Designing a helical minibinder against a Bacillota thioredoxin

The site on this Bacillota thioredoxin poses a problem of mixed chemistry. Its loops expose a tryptophan, methionines and other nonpolar side chains next to polar backbone groups. A binder has to cover the nonpolar surface without leaving those groups cut off from both water and a hydrogen-bond partner. Every structure and binding outcome here comes from computation, and none from experiment.

Target sequence: MKGVTTKTFDKEITSYRASVVRFWAPWCMPCKQLAGVISRVLPDLESRYRGQINFLQVNVDEEGELAQKFGIMTLPTVIGFSGANPIERFTGRTEDEFVKWVHRVAQRAGIAD

Starting binder, 63 residues: SLLKEFDADMVKAQKWFRRQKRIQMKKNGGDPAVEKELDGMWDAHVAEQEEIRAEIAEAERAA

The two are predicted to dock like this:
């Protein structure tokens, strides 16, 4: 996933029809576990949604302003965006759940199968 | 152990939540309905983490 900052977030989130943004911190063990889950399926998802979905990550220790903007209360938090509009949060833990959820975000953002 | 690390991370997660809650409550002027919603998010997070903790404990016994 591509790291973004407060300065680059708005450009990155609006460059694609949809975005998936993972909020994480270095001290967060569940964040590291979720990163492992995502990394195993991410190449296939990036290939399938090339040019349509941007896969981004935000370190909340470095980007507190973004964490406050989106009301990030617990970690990890993963948010699906349609353009600049947050539409759905991911609540699963598994590879299959994440893949299905990304497909749903794509559908809600108007991305064709 | 992984359980010790898990428990240490939960302390940091609670500290993070309390700080973010303070920020959000200051922005909304102390609205009790928002406070209840935020506390509910923490309770749900704890419930999820307890499930993960049980899985870690089982995995350590199986190893």
């Amino acid at each position: 996933m591509k790291g973004v900052t407060t300065k680059t977030f708005d450009k990155e989130i609006t460059s694609y029809r949809a975005s998936v943004v993972r909020f994480w911190a270095p001290w967060c063990m569940p964040c590291k576990q979720l990163a492992g889950v995502i990394s195993r399926v991410l190449p296939d998802l990036e290939s399938r949604y090339r040019g349509q979905i941007n896969f981004l990550q935000v370190n909340v220790d470095e980007e507190g302003e973004l964490a406050q903007k989106f009301g990030i209360m617990t970690l990890p938090t993963v948010i699906g965006f349609s353009g600049a509009n947050p539409i759905e949060r991911f609540t699963g833990r598994t590879e299959d759940e994440f893949v299905k959820w990304v497909h749903r975000v794509a559908q809600r953002a108007g991305i064709a199968d | 152990s992984l359980l010790k690390e898990f428990d240490a991370d939960m302390v940091k997660a609670q500290k993070w939540f309390r700080r973010q809650k303070r920020i959000q409550m200051k922005k909304n002027g102390g609205d009790p309905a928002v406070e209840k919603e935020l506390d509910g998010m923490w309770d749900a997070h704890v419930a999820e983490q307890e499930e993960i903790r049980a899985e870690i404990a089982e995995a350590e016994r199986a190893a």

The binder's first helix starts out lying across target W27, M29, V60, A67, Q68, I72 and M73, while its second helix meets target M73, T74 and R93. Each step edits the current lead, the best design so far, and is compared with it. Edits are always to the binder.

1. Scoring of W16->F places its predicted binding above the starting design's. The tryptophan, on the first helix, rests on target W27, V60 and A67 and hydrogen-bonds to the I72 backbone. Phenylalanine gives up that bond and A67 but adds packing on target I72, M73 and L75, while binder Q20 picks up a bond to the I72 backbone. The smaller, nonpolar ring seems to fit this hydrophobic patch better, and it is carried forward.

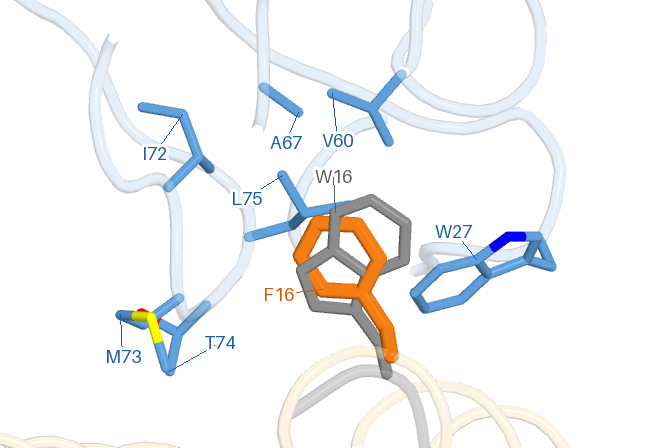
W16->F among target W27, V60, I72, M73 and L75, with the old side chain gray, the new one orange and target residues blue. The close-ups each come from a single predicted structure, whose polar contacts are dashed; a bond that most other predictions lack is treated as absent in the text.

2. As a result of K12->I/F16->T/H45->N, predicted affinity drops steeply, and the binder cannot be placed reliably. In the lead, K12 lies on target W27, F16 covers the hydrophobic patch and H45 meets target T74. Swapping the ring for a small polar threonine is a likely cause, though the edits are not separated.

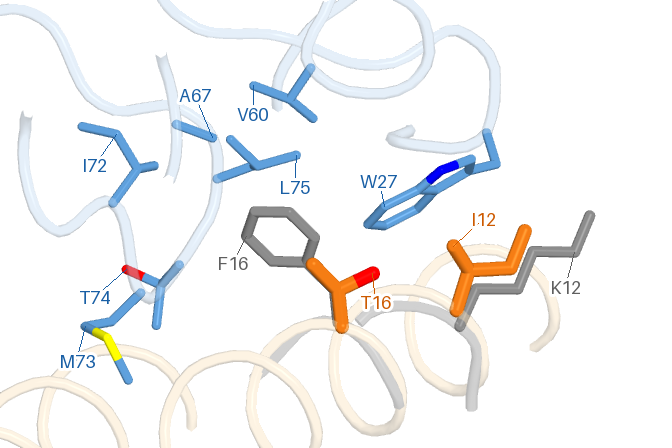
F16->T and K12->I, laid onto the earlier pose, near target W27, V60, I72 and M73.

3. Modelled binding with K21->F/K36->A/H45->M worsens greatly. F21 rests on target M73, which the lysine only grazes, but M45 leaves target T74, and position 36 makes no lasting contact either way. The binder shifts, and F16 loses target I72, M73 and L75. New contacts from F16 to target A67 and from F17 to target W27 and T74 apparently do not compensate.

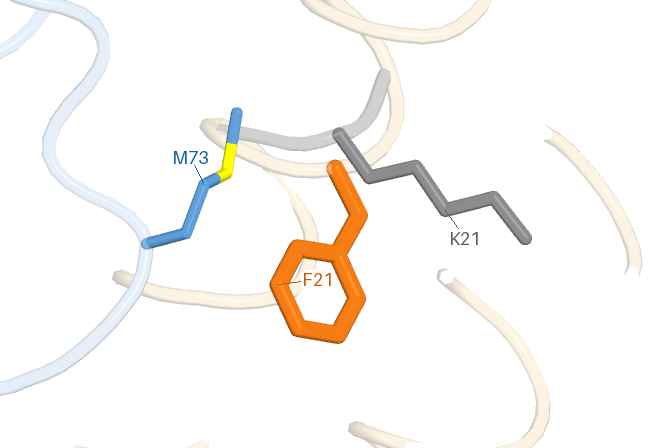
K21->F beside target M73.

4. If we introduce D9->Y/F17->L, the prediction is looser binding. Tyrosine extends position 9's contact from target W27 to C28, M29 and P30, and leucine stays on target M73. The contacts do not explain the loss, but touching more residues is evidently no guarantee of a gain.

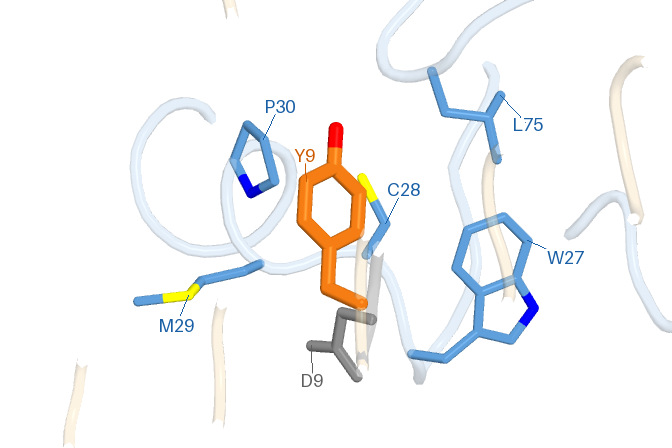
D9->Y beside target W27, C28, M29 and P30.

5. Given D9->E/F17->L/H45->F, the binder is expected to bind far worse, and no dependable pose emerges. These positions meet target W27, M73 and T74 in the lead. F17->L recurs from step 4, which casts suspicion on it without isolating it.

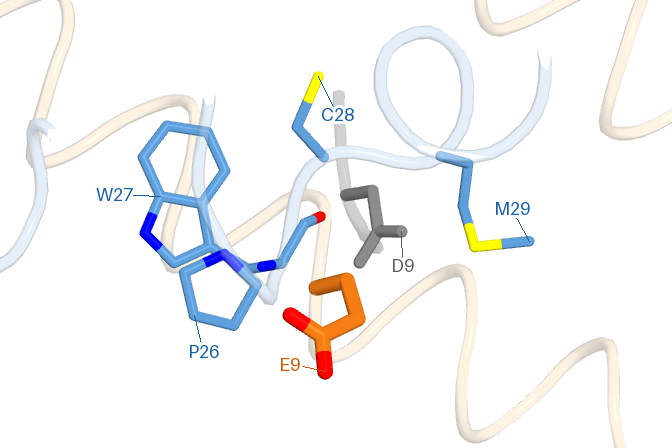
D9->E near target P26, W27, C28 and M29.

6. Our model estimates that F6->L/F17->M/K27->R diminishes binding. L6 and M17 keep their contacts with target M29 and M73, R27 hydrogen-bonds to the target Q68 backbone, and binder K21 settles on M73. However, binder Q20 loses its bond to the target I72 backbone. That loss, or the removal of flat aromatic surfaces from the methionines, may outweigh the additions.

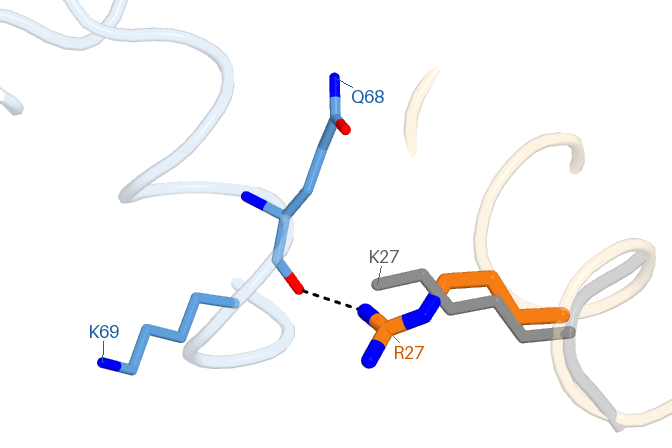
K27->R beside target Q68 and K69.

7. Scoring of H45->M puts its predicted binding far below the current lead's. On the second helix, methionine lies against target T74 just as histidine does, and binder F16 adds a contact with target A67. This edit alone is costly in this lead, for reasons the contacts do not reveal.

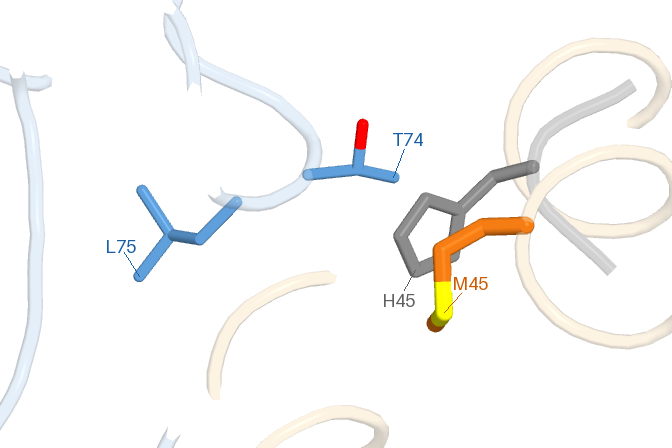
H45->M beside target T74 and L75.

8. As a result of F16->Y/Q20->R, computed affinity decreases sharply. Tyrosine hydrogen-bonds to the target I72 backbone but stops packing on I72 and L75. Arginine trades glutamine's bonds to the target A67 and I72 backbone for one to G64, and binder I23 and Q24 lose hold of target Q68. The added hydroxyl and longer side chain may together unseat this stretch of helix.

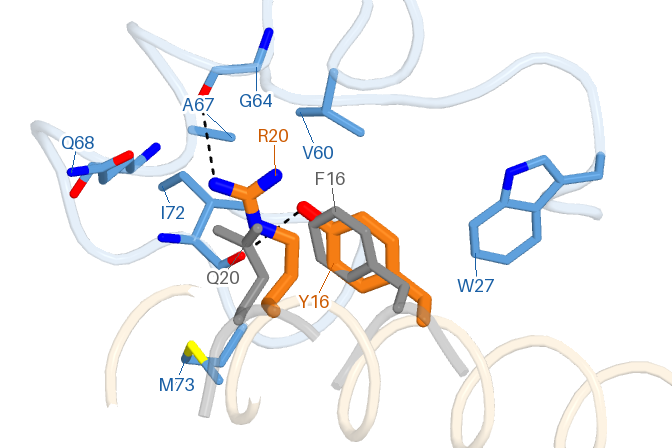
F16->Y and Q20->R near target W27, V60, G64, A67 and I72.

9. Predicted binding with F6->Y/D9->Q improves. Position 6 keeps an aromatic ring on target M29, and position 9 moves from target W27 to M29. A neutral amide may sit more easily than a carboxylate against this nonpolar loop, although the tyrosine could equally be responsible. Both edits join the current lead.

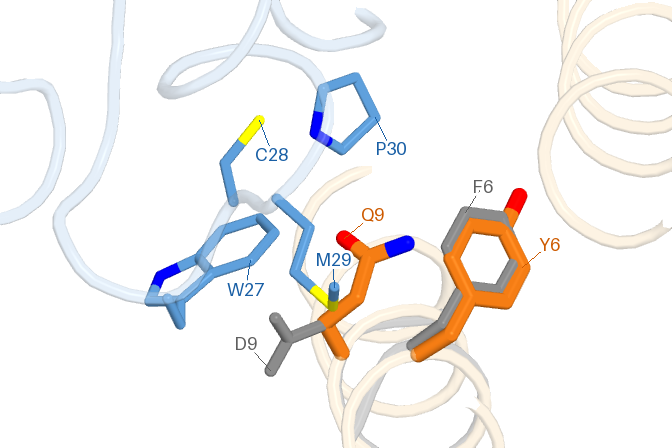
D9->Q and F6->Y beside target W27, C28, M29 and P30.

10. If we introduce K36->A, predicted binding stays about steady. Neither side chain at this second-helix position makes a lasting target contact. The salt bridge from binder E55 to target R93 disappears, suggesting that it contributes little. The lead keeps K36.

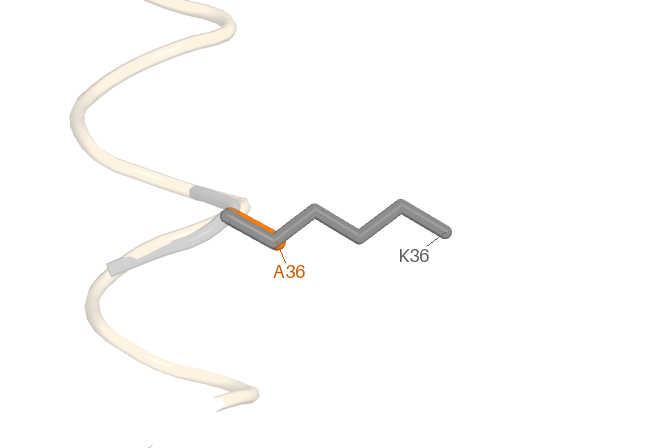
K36->A, with no target residue close enough to be drawn.

11. Given K27->L, the binder is expected to bind about as well as before. In the current lead the lysine hydrogen-bonds to the target Q68 backbone, whereas leucine has no regular contact. The bond appears dispensable, perhaps because water readily replaces it at the rim of the interface. K27 stays.

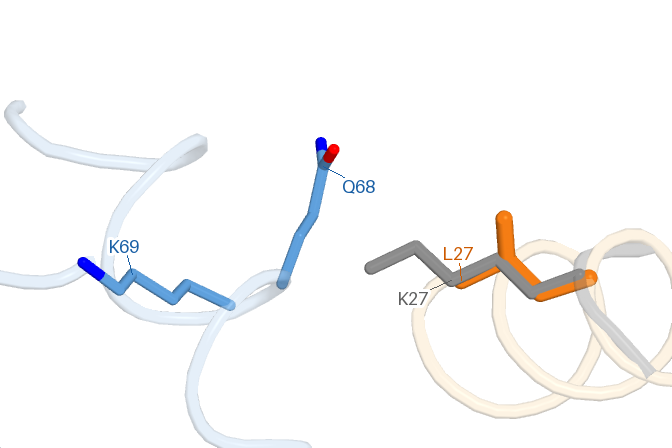
K27->L near target Q68 and K69.

12. Our model estimates that F16->A greatly diminishes binding, and it finds no trustworthy pose. A methyl group cannot span target W27, V60, I72, M73 and L75 as the ring does. Since nothing else changes, this is the clearest evidence that position 16 anchors the interface.

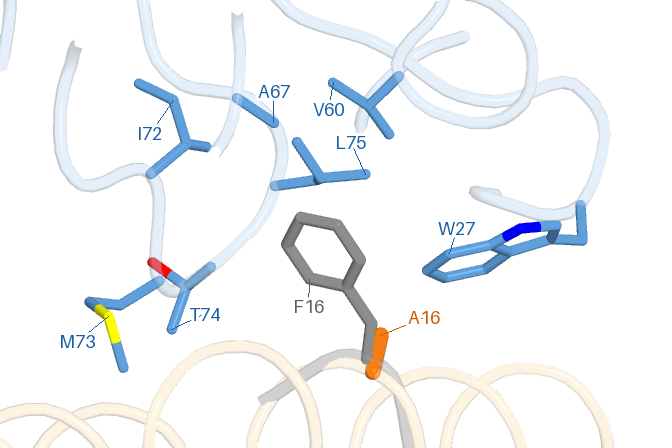
F16->A, laid onto the earlier pose, among target W27, V60, I72, M73 and L75.

13. Scoring of E5->V/R19->W/Q20->V places its predicted binding far below the current lead's, with the pose left uncertain. E5 and R19 only brush target M29 and Q68, but Q20 bonds to the target A67 and I72 backbone. Valine's side chain cannot make those bonds, a plausible cause, though the bulky tryptophan may also interfere.

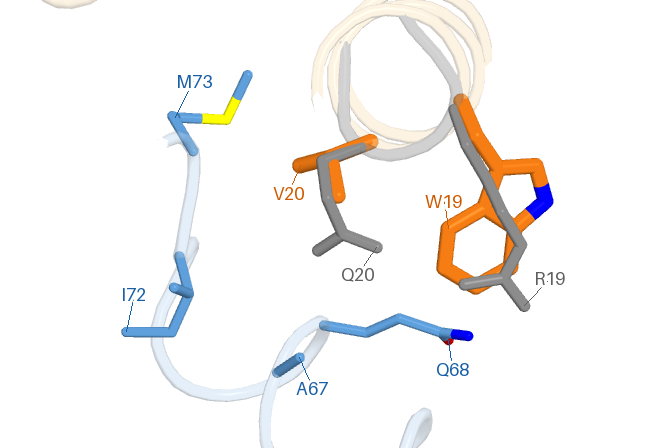
Q20->V and R19->W, laid onto the earlier pose, near target A67, Q68, I72 and M73.

14. As a result of A13->M/F16->M/I56->V, predicted affinity decreases. M13 reaches beyond target W27 to T74 and L75, while M16 gains T74 but loses V60 and I72. V56 drops a faint contact with target M29. Binder Q20 also loses its bonds to the target A67 and I72 backbone, so the flexible methionines may preserve nonpolar packing without seating the helix as the ring does.

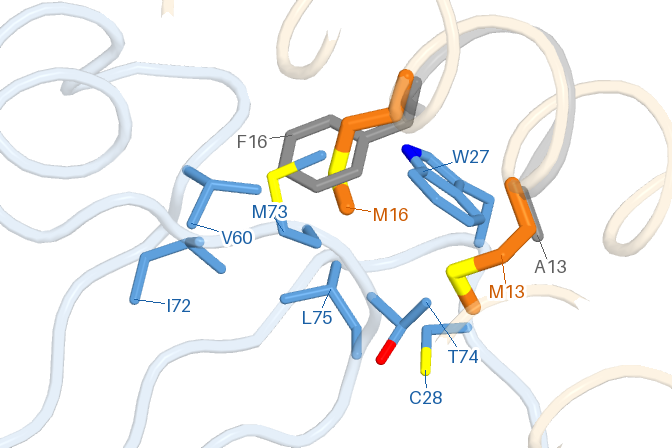
F16->M and A13->M among target W27, V60, I72, T74 and L75.

15. Modelled binding with E5->L/K12->Q holds roughly level. Position 5 still only skims target M29, and glutamine lies on target W27 as lysine does. That contact probably relies on the side chain's methylene groups more than its charge. Neither edit is kept.

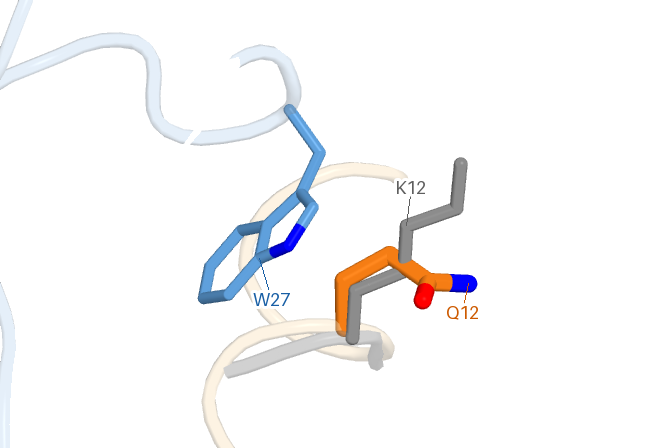
K12->Q against target W27.

16. If we introduce Q9->M/I23->T/W42->Q, the model predicts much looser binding and cannot settle on a pose. In the lead, Q9 rests on target M29 and I23 on Q68, while W42 scarcely reaches T74. Losing nonpolar bulk at 23 and 42 could weaken the interface or the binder's own fold, but no single edit can be blamed.

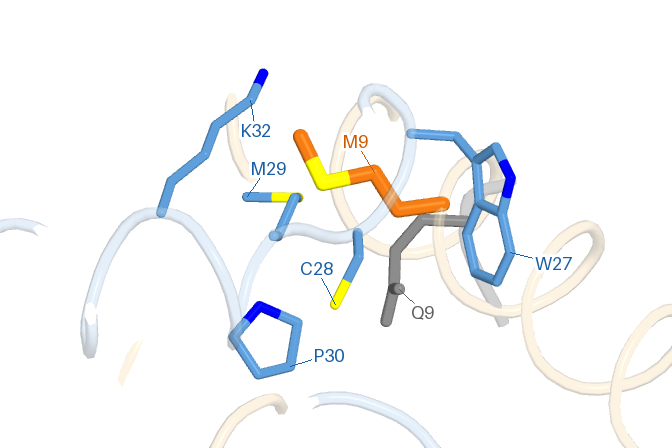
Q9->M, laid onto the earlier pose, near target W27, C28, M29 and P30.

17. Given M41->L/H45->M/E51->A, all on the second helix, the binder is predicted to bind better. L41 draws back from target M73, M45 stays on T74, and position 51 remains out of contact. Binder F17 now also reaches target T74, while the salt bridge from binder E55 to target R93 is lost. H45->M alone is strongly unfavorable in step 7, so its effect seems to depend on its companions or on the step 9 edits; perhaps L41 lets the helices repack. All three edits are carried forward.

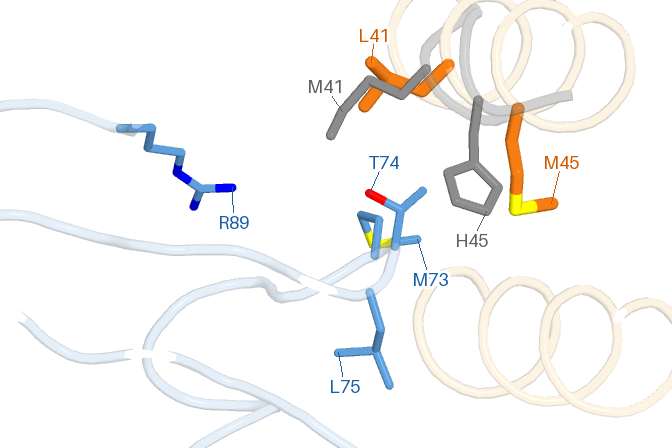
M41->L and H45->M near target M73, T74, L75 and R89.

18. Our model estimates that F16->Y/F17->H severely diminishes binding, leaving no credible pose. In the lead, F16 covers the hydrophobic patch and F17 lies on target M73 and T74. Both replacements add polar atoms, which are probably costly to bury here. As in step 8, the tyrosine is not tested alone.

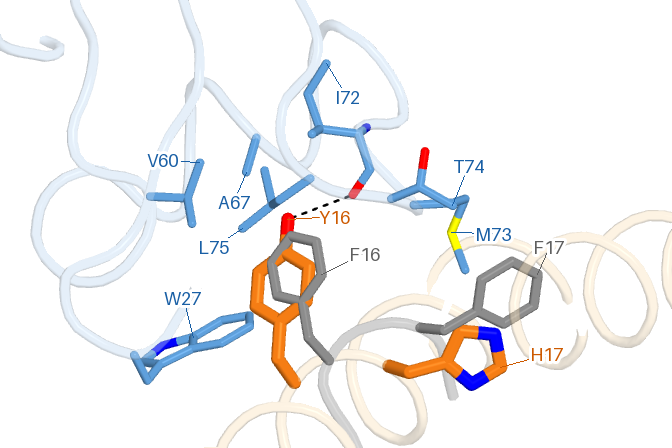
F16->Y and F17->H near target W27, V60, I72, M73 and T74.

The best design overall comes from step 17 and carries F6->Y/D9->Q/W16->F/M41->L/H45->M/E51->A. It is predicted to bind far better than the starting binder, with a confidently modelled interface.

Final binder: SLLKEYDAQMVKAQKFFRRQKRIQMKKNGGDPAVEKELDGLWDAMVAEQEAIRAEIAEAERAA

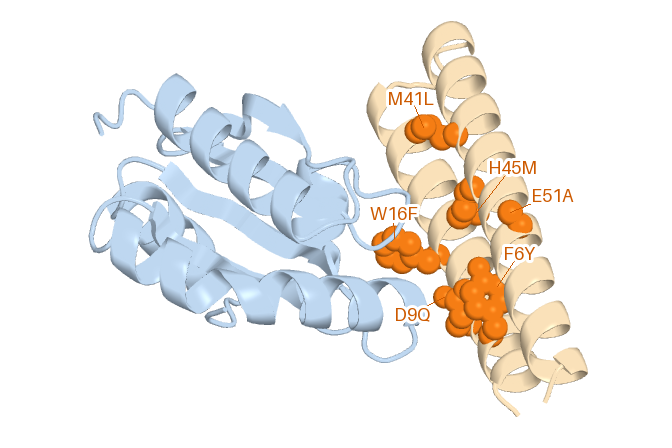
The whole final complex, with the target pale blue, the binder pale orange and side chains that differ from the start as orange spheres.

Against this target, the predictions favor phenylalanine at binder position 16, covering target W27, V60, I72, M73 and L75. It outperforms tryptophan, and every variant with a small, flexible or hydroxyl-bearing residue there fares worse. They also favor keeping F17 on target M73 and T74, and Q20 bonded to the target A67 and I72 backbone, although neither is edited alone. Around target M29, they favor an aromatic Y6 paired with a neutral Q9.

On the second helix, M45 against target T74 is favored only in the design that also has L41 and A51, so it should not be transferred by itself. Binder positions 5, 12, 27 and 36 tolerate some substitution, and the salt bridge to target R93 appears optional. The predictions argue against adding polarity at 16 and 17, and against accepting extra peripheral contacts at the cost of F16's packing or Q20's backbone bonds.